Q: The target is a type II toxin-antitoxin system RelE/ParE family toxin from Bacteroidota.

Target sequence: MARQIRYSVRASEEQEKLYEYLLVKFGEITVIETDQVIEKIKKQLTNMPFLGKTVKRKNWRLRYVIVKKKLKIYYRINKEYIEIASFRDVRMNPKTLNLKF

Starting nanobody binder, numbered sequentially along the chain: QVQLVESGGGLVQPGGSLRLSCAASGFTSSDKAMGWFRQDPGKEREFVAALNLNSGDTAYADSVKGRFTISRDNAKNTLYLQMNNPKPEDTAVYYCARSNSRFFLPRVLGYDYWGQGTQVTVSS

A model of the two together, with the target as the first chain:
Amino acid sequence: MARQIRYSVRASEEQEKLYEYLLVKFGEITVIETDQVIEKIKKQLTNMPFLGKTVKRKNWRLRYVIVKKKLKIYYRINKEYIEIASFRDVRMNPKTLNLKF
Amino acid sequence: QVQLVESGGGLVQPGGSLRLSCAASGFTSSDKAMGWFRQDPGKEREFVAALNLNSGDTAYADSVKGRFTISRDNAKNTLYLQMNNPKPEDTAVYYCARSNSRFFLPRVLGYDYWGQGTQVTVSS
């Protein structure tokens, strides 16, 4: 059975803030399209957990994918599930990521 | 009319287990989120766990990861919280909640429907 998706509290809050921002600035259609892309990526991660790039070579389980050239989705590979760890704009300083293994 | 009814609360020993249930009725769609929150007297409600009814995606507060499991039974329209290895700090009134939004939200303001609450007391 493919791994399930779990969200960290941080990622859940960041996704909500992203959707609030998109709704206000670009409208409901943009939110729906963005949600569909994120849902598709999550399904890909359950089947191909190593799809994303590693954040640190020593920590092969912490990875990210880039969506629409603007959004990084950080995730952790766990034995039983894939944890969505953070949603970040690609322009944000990597030193402020502050994710743990 | 939409309704959420919690049950299964009570007294439990540390290291034991307890299973909370939330019977949901009157809802017309399964593409929403449901969750468990808890509240100590004089404090704001605290997120415990949530489940997206369509995708099955979950989220857990760090304080309960590895000990609590959220699940559902679609045939009975029931949400569960399995509480394993409870600690005295888990003592609280536990609330079931449901969102009108299909987006996954770990915040109180993201939930539109609430149950009456069920008391869980973990003896010290």

All structures and outcomes here come from computation, not from experiment.

Q: True or false: A59H makes the nanobody a weaker binder of the target.

A: True, it is predicted to be weaker. The binder's Ala59, in CDR2, packs against the target's Tyr7, and with histidine there the complex cannot be modelled reliably. The ring may be too bulky for the space. The starting design remains the running best.

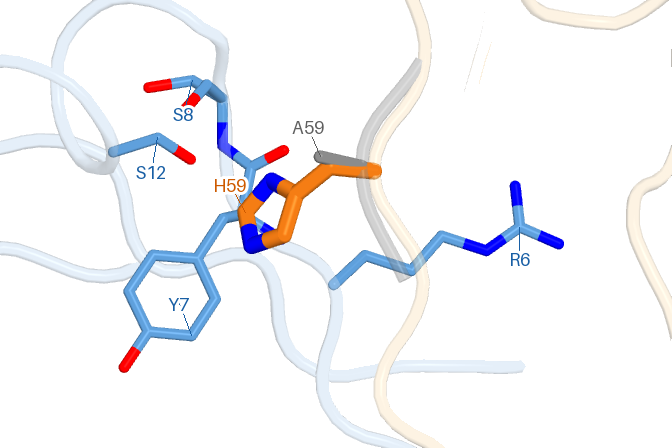
A59H overlaid on the earlier pose near the target's Arg6, Tyr7 and Ser12, with the old side chain gray, the new one orange and target residues blue. Dashes in these pictures mark polar contacts in a single prediction; the text follows the consensus of the predictions, so the two can differ.

Q: Do D57S, F103R and P106A together give the target a stronger partner than the running best?

A: No, a weaker one is predicted. In CDR2, the binder's Asp57 rests on the target's Ile5 and Tyr7 and forms a salt bridge with Lys42, though it lies near the like-charged Glu39. In CDR3, Phe103 lies against the target's Tyr19, Val31 and Asp35, and Pro106 against Ser12. The variant has no dependable pose, and the blame cannot be divided among its substitutions.

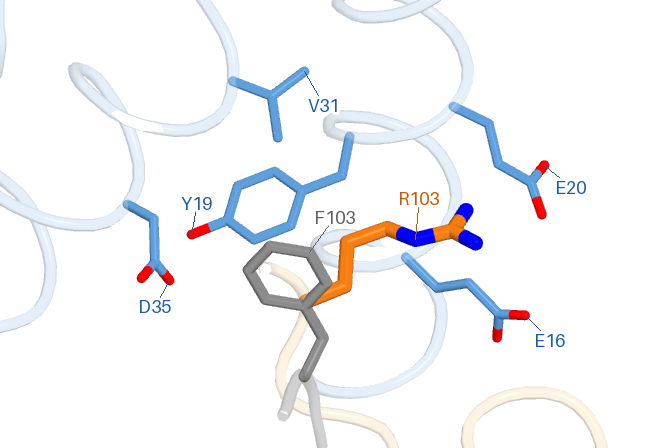
F103R near the target's Tyr19, Val31 and Asp35.

Q: If S55K and F104A were made, would binding suffer?

A: No, predicted binding improves, and both are carried forward. The binder's Ser55, in CDR2, only grazes the target's Glu39, whereas lysine packs against it and forms salt bridges with Asp35 and Glu39. In CDR3, alanine gives up the contact of Phe104 with the target's Tyr7. A positive charge plausibly suits that acidic stretch of helix, but this variant does not separate the two effects.

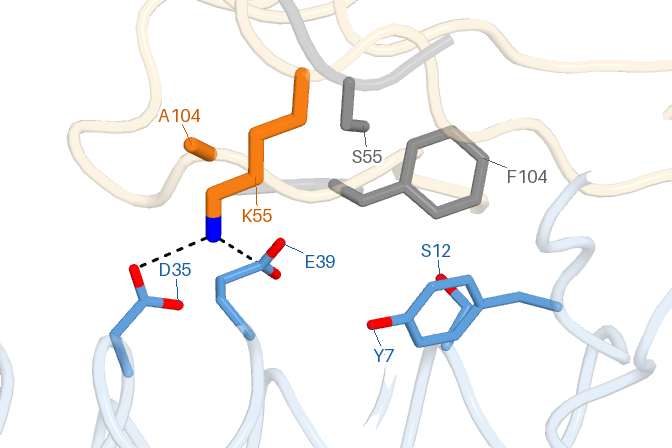
S55K and F104A with the target's Tyr7, Ser12, Asp35 and Glu39.

Q: True or false: D57E weakens the binder.

A: True, and the predicted loss is large. Glutamate keeps the charge of the binder's Asp57, yet no trustworthy pose emerges. Its extra methylene may fit poorly among the target's Ile5, Tyr7, Glu39 and Lys42.

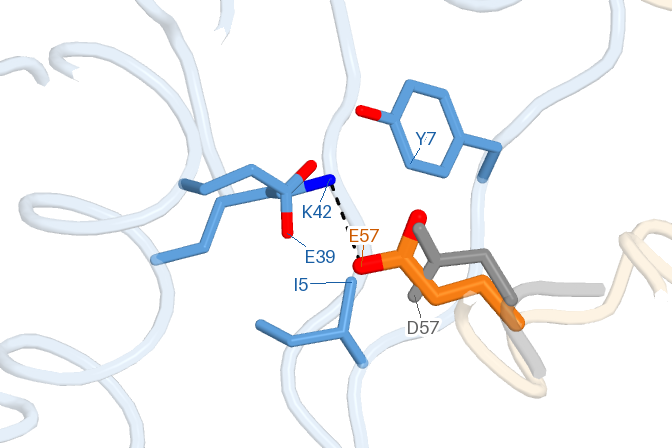
D57E with the target's Ile5, Tyr7, Glu39 and Lys42.

Q: Does P106V give the target a stronger partner?

A: Yes, a much stronger one in the model, and it becomes the running best. The binder's Pro106 had been touching the target's Tyr7, with a backbone hydrogen bond to Ser12. Valine instead packs against Ser12 and Glu13, and its backbone bonds to Glu16. The binder also gains backbone hydrogen bonds from Leu105 to the target's Glu16 and from Thr58 to the target's Ile5. Replacing proline frees a backbone NH and relaxes the loop, which may help CDR3 settle along the helix.

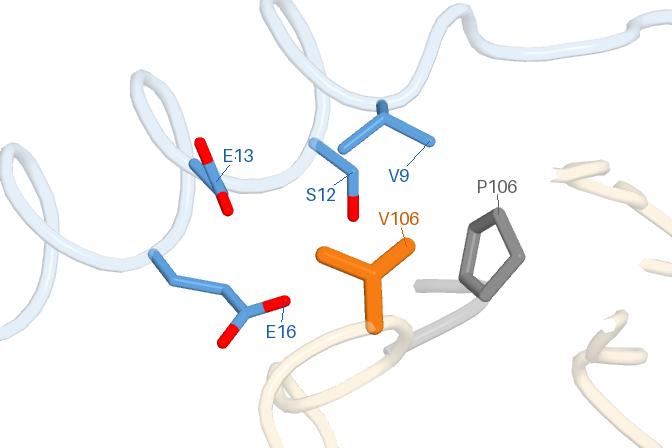
P106V near the target's Ser12, Glu13 and Glu16, with the old binder overlaid on the new pose.

Q: Would binding suffer with F103Y?

A: No, it is expected to hold about steady. Like the binder's Phe103, tyrosine sits against the target's Tyr19 and Val31, though it loses touch with Asp35. The added hydroxyl brings no evident benefit, so phenylalanine stays.

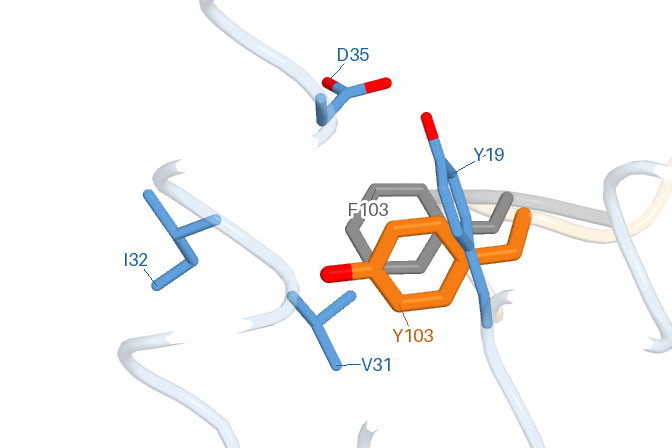
F103Y with the target's Tyr19, Val31 and Asp35.

Q: True or false: K32Y, L105N and L109R together make a weaker binder.

A: False, the prediction is a stronger one, and all three are kept. In CDR3, Asn105 hydrogen-bonds to the target's Glu16, which Leu105 reached through its backbone. Arg109 forms a salt bridge with the target's Glu20, where leucine had no stable contact. Position 32, in CDR1, makes no lasting contact either way.

The binder's Arg102 also settles against the target's Tyr19 and Asp35, and its Asp31 nears the like-charged Asp35. Meanwhile its Phe103 leaves the target's Val31 and Asp35, and its Val106 loses the bond to Glu16. Polar and positive groups probably suit this acidic surface, but no single substitution can take the credit.

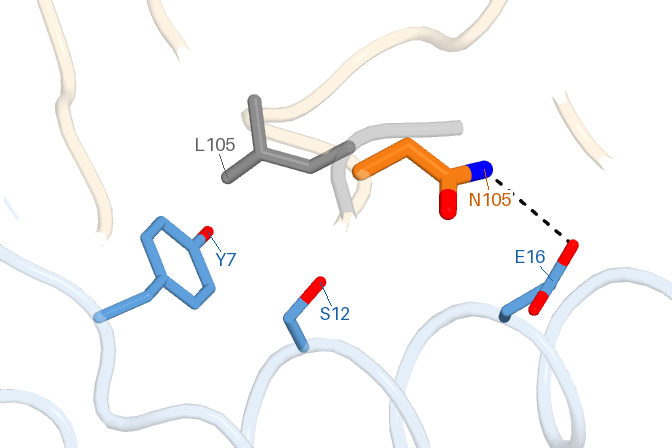
L105N with the target's Tyr7, Ser12 and Glu16.

Q: Does A104S give the target a stronger partner than the running best?

A: No, a weaker one is computed. The backbone of the binder's Ala104 hydrogen-bonds to the target's Ser12, whereas serine merely brushes Glu16. The binder's Arg102 also comes away from the target's Tyr19 and Asp35, while its Phe103 returns to Val31. Even a small hydroxyl seems able to rearrange this loop.

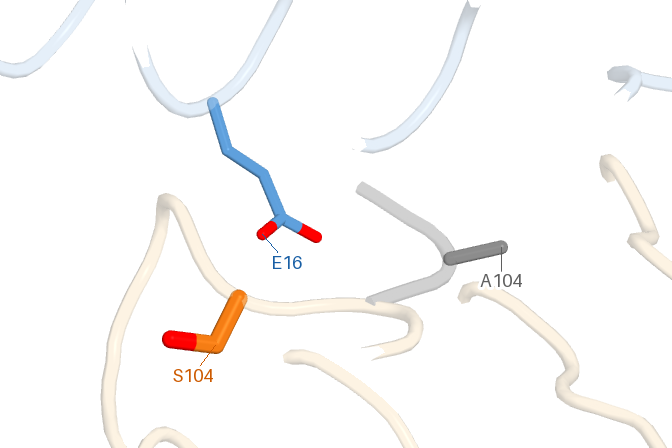
A104S near the target's Glu16, with the old binder overlaid on the new pose.

Q: If R102G and N105G were made, would binding suffer?

A: Yes, predicted binding drops. The binder's Arg102 lies against the target's Tyr19 and Asp35 and pairs with Glu28, while its Asn105 bonds to Glu16. The glycines keep almost none of this, and the binder's Phe103 and Val106 lose contacts with the target's Ser12. Missing side chains and a floppier loop could both contribute.

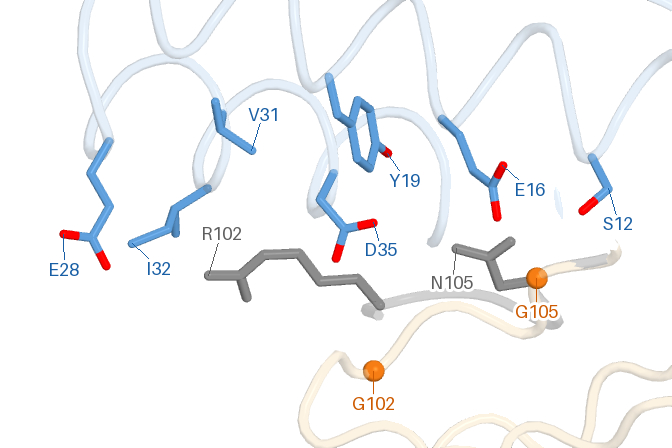
R102G and N105G with the target's Glu16, Tyr19, Glu28 and Asp35.

Q: True or false: G110R weakens the binder.

A: False, it is predicted to bind more strongly and becomes the running best. The binder's Gly110, in CDR3, hardly reaches the target's Glu16. Arginine packs against that glutamate and forms a salt bridge with it, and the binder's Phe103 gains contact with the target's Tyr7. A long, positive side chain appears to bridge a gap that glycine leaves open.

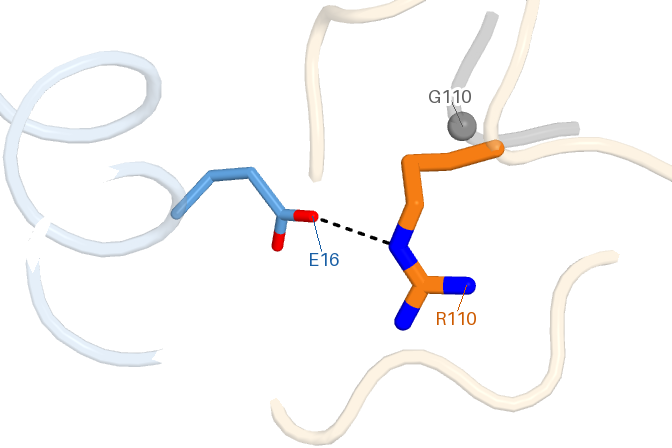
G110R with the target's Glu16.

Q: Does D57S alone give the target a stronger partner?

A: No, a far weaker one is predicted. In the running best, the binder's Asp57 packs against the target's Ile5 and Tyr7, and serine does the same. The contacts do not explain the loss.

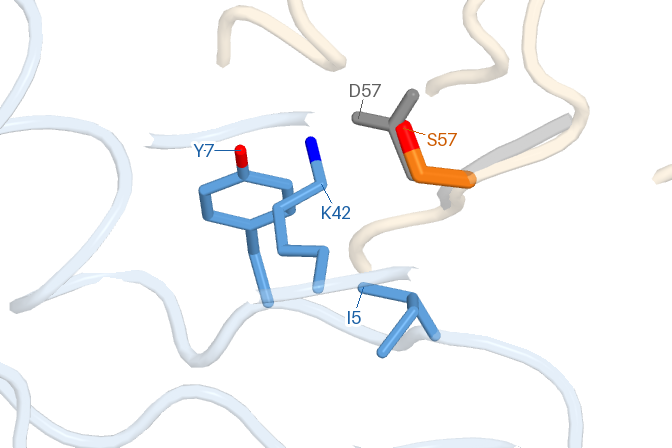
D57S with the target's Ile5, Tyr7 and Lys42.

Q: Would binding suffer with K55S?

A: Yes, severely, according to the model. Returning the binder's Lys55 to serine removes its salt bridges with the target's Asp35 and Glu39. The binder's Arg102 and Phe103 also slip off the target's Asp35 and Tyr7, respectively, and a new pairing of Arg110 with the target's Glu20 does not compensate. This isolates the lysine and suggests that its charge and reach matter greatly.

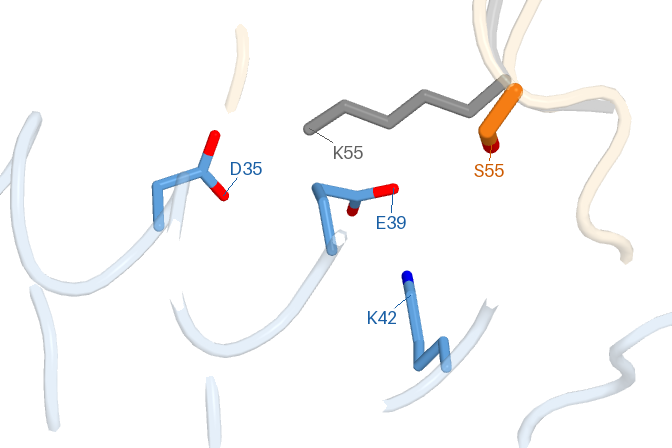
K55S with the target's Asp35, Glu39 and Lys42.

Q: True or false: F103Y, V106D and R110Q together make a weaker binder.

A: True, much weaker by prediction. The binder's Phe103 now nestles among the target's Tyr7, Ser12, Gln15, Glu16 and Tyr19. Its Val106 covers the target's Val9, Ser12 and Glu13, and its Arg110 pairs with Glu16. The variant yields no reliable pose. Adding a negative charge and removing a positive one beside an acidic helix is a plausible cause, though the individual effects are unresolved.

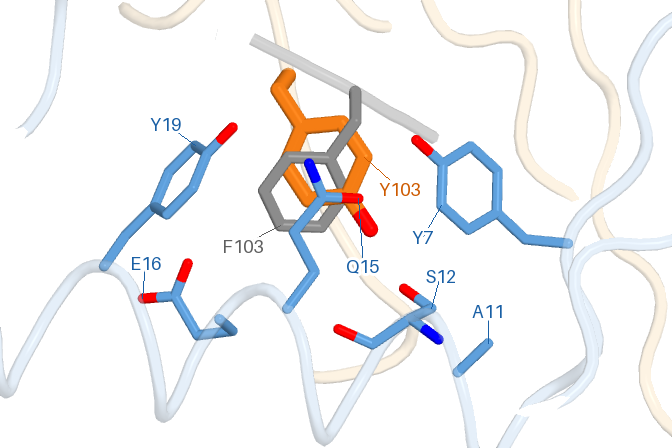
F103Y overlaid on the earlier pose near the target's Tyr7, Gln15, Glu16 and Tyr19.

Q: Do D57E and R110W give the target a stronger partner than the running best?

A: No, the computed binding is far weaker. The binder's Glu57 gains a salt bridge with the target's Lys42, but it leaves Tyr7 and approaches the like-charged Glu39. Trp110 rests on the target's Glu20 in place of the arginine's salt bridge with Glu16. The binder's Thr58 also loses its backbone bond to the target's Ile5, and its Lys55 nears the positive Lys42. Both substitutions may contribute, as D57E already fared badly alone.

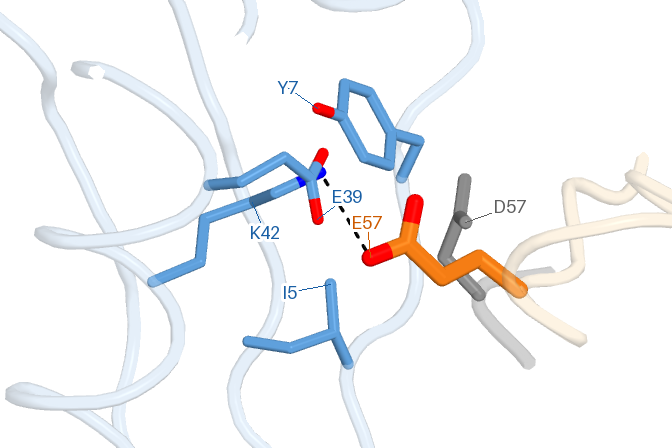
D57E with the target's Ile5, Tyr7, Glu39 and Lys42.

Q: If N105R were made, would binding suffer?

A: Yes, it is expected to. The binder's Asn105 hydrogen-bonds to the target's Glu16. Arginine instead bonds to Gln15, lies against Tyr7 and Ser12, and comes close to the positive Lys42. The binder's Phe103 loses the target's Tyr7, and its Arg102 loses Asp35. Positive charge seems to help only where it lands near an acidic partner.

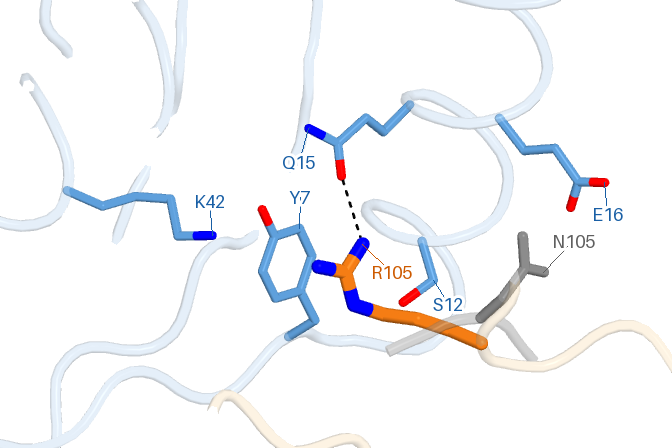
N105R with the target's Tyr7, Gln15, Glu16 and Lys42.

Q: True or false: K55E, D57A and F103Y together weaken the binder.

A: True, and by a wide predicted margin. The binder's Glu55 pairs with the target's Lys42, but it gives up the lysine's salt bridges and sits against the like-charged Glu39. Ala57 keeps the aspartate's packing on the target's Ile5 and Tyr7. Tyr103 touches the target's Tyr19 and Val31, abandoning the rest of the phenylalanine's site. The binder's Ala104 and Asn105 also lose their hydrogen bonds to the target's Ser12 and Glu16. The charge reversal is a likely contributor, but it is not isolated.

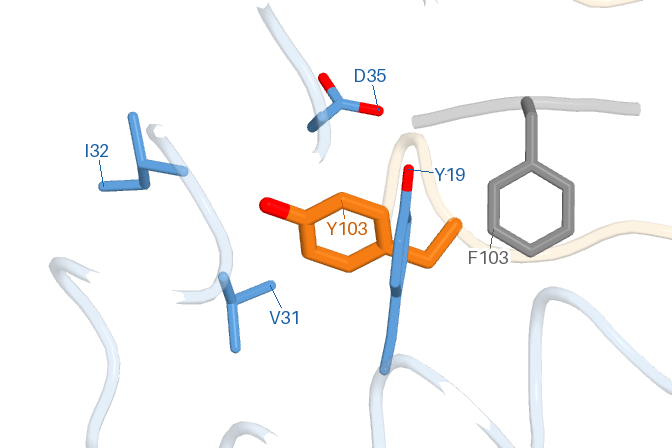
F103Y near the target's Tyr19, Val31 and Asp35, with the old binder overlaid on the new pose.

Q: Which design is best overall?

A: It is the one carrying K32Y, S55K, F104A, L105N, P106V, L109R and G110R. Its interface is modelled with confidence, and it is predicted to bind far better than the start.

Final sequence: QVQLVESGGGLVQPGGSLRLSCAASGFTSSDYAMGWFRQDPGKEREFVAALNLNKGDTAYADSVKGRFTISRDNAKNTLYLQMNNPKPEDTAVYYCARSNSRFANVRVRRYDYWGQGTQVTVSS

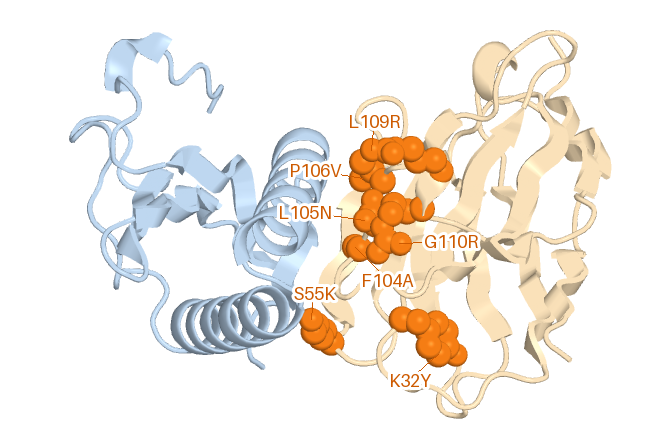
The whole final complex, with the target pale blue, the binder pale orange and the side chains that differ from the start as orange spheres.

Q: What does this target want from a binder?

A: The predictions favor positive side chains aimed at its acidic helices. The binder's Lys55 meets the target's Asp35 and Glu39, its Arg110 meets Glu16, and its Arg107 pairs with Glu20 in the final model.

Along the target's strand, they favor keeping the binder's Asp57 and a small Ala59 against Tyr7, with Thr58 bonded backbone to backbone with Ile5 and Tyr7. The framework's Phe47, Tyr60 and Lys65 also touch the target, at Val9, Arg6 and Glu83, but no variant tests them.

In the binder's CDR3, they favor an aromatic ring at 103, alanine over serine at 104, asparagine over arginine at 105, and valine over proline at 106. They disfavor replacing Asp57 even with glutamate, adding bulk at 59, putting glycines at 102 and 105 together, and placing a charge beside a like charge on the target, even when new contacts come with it.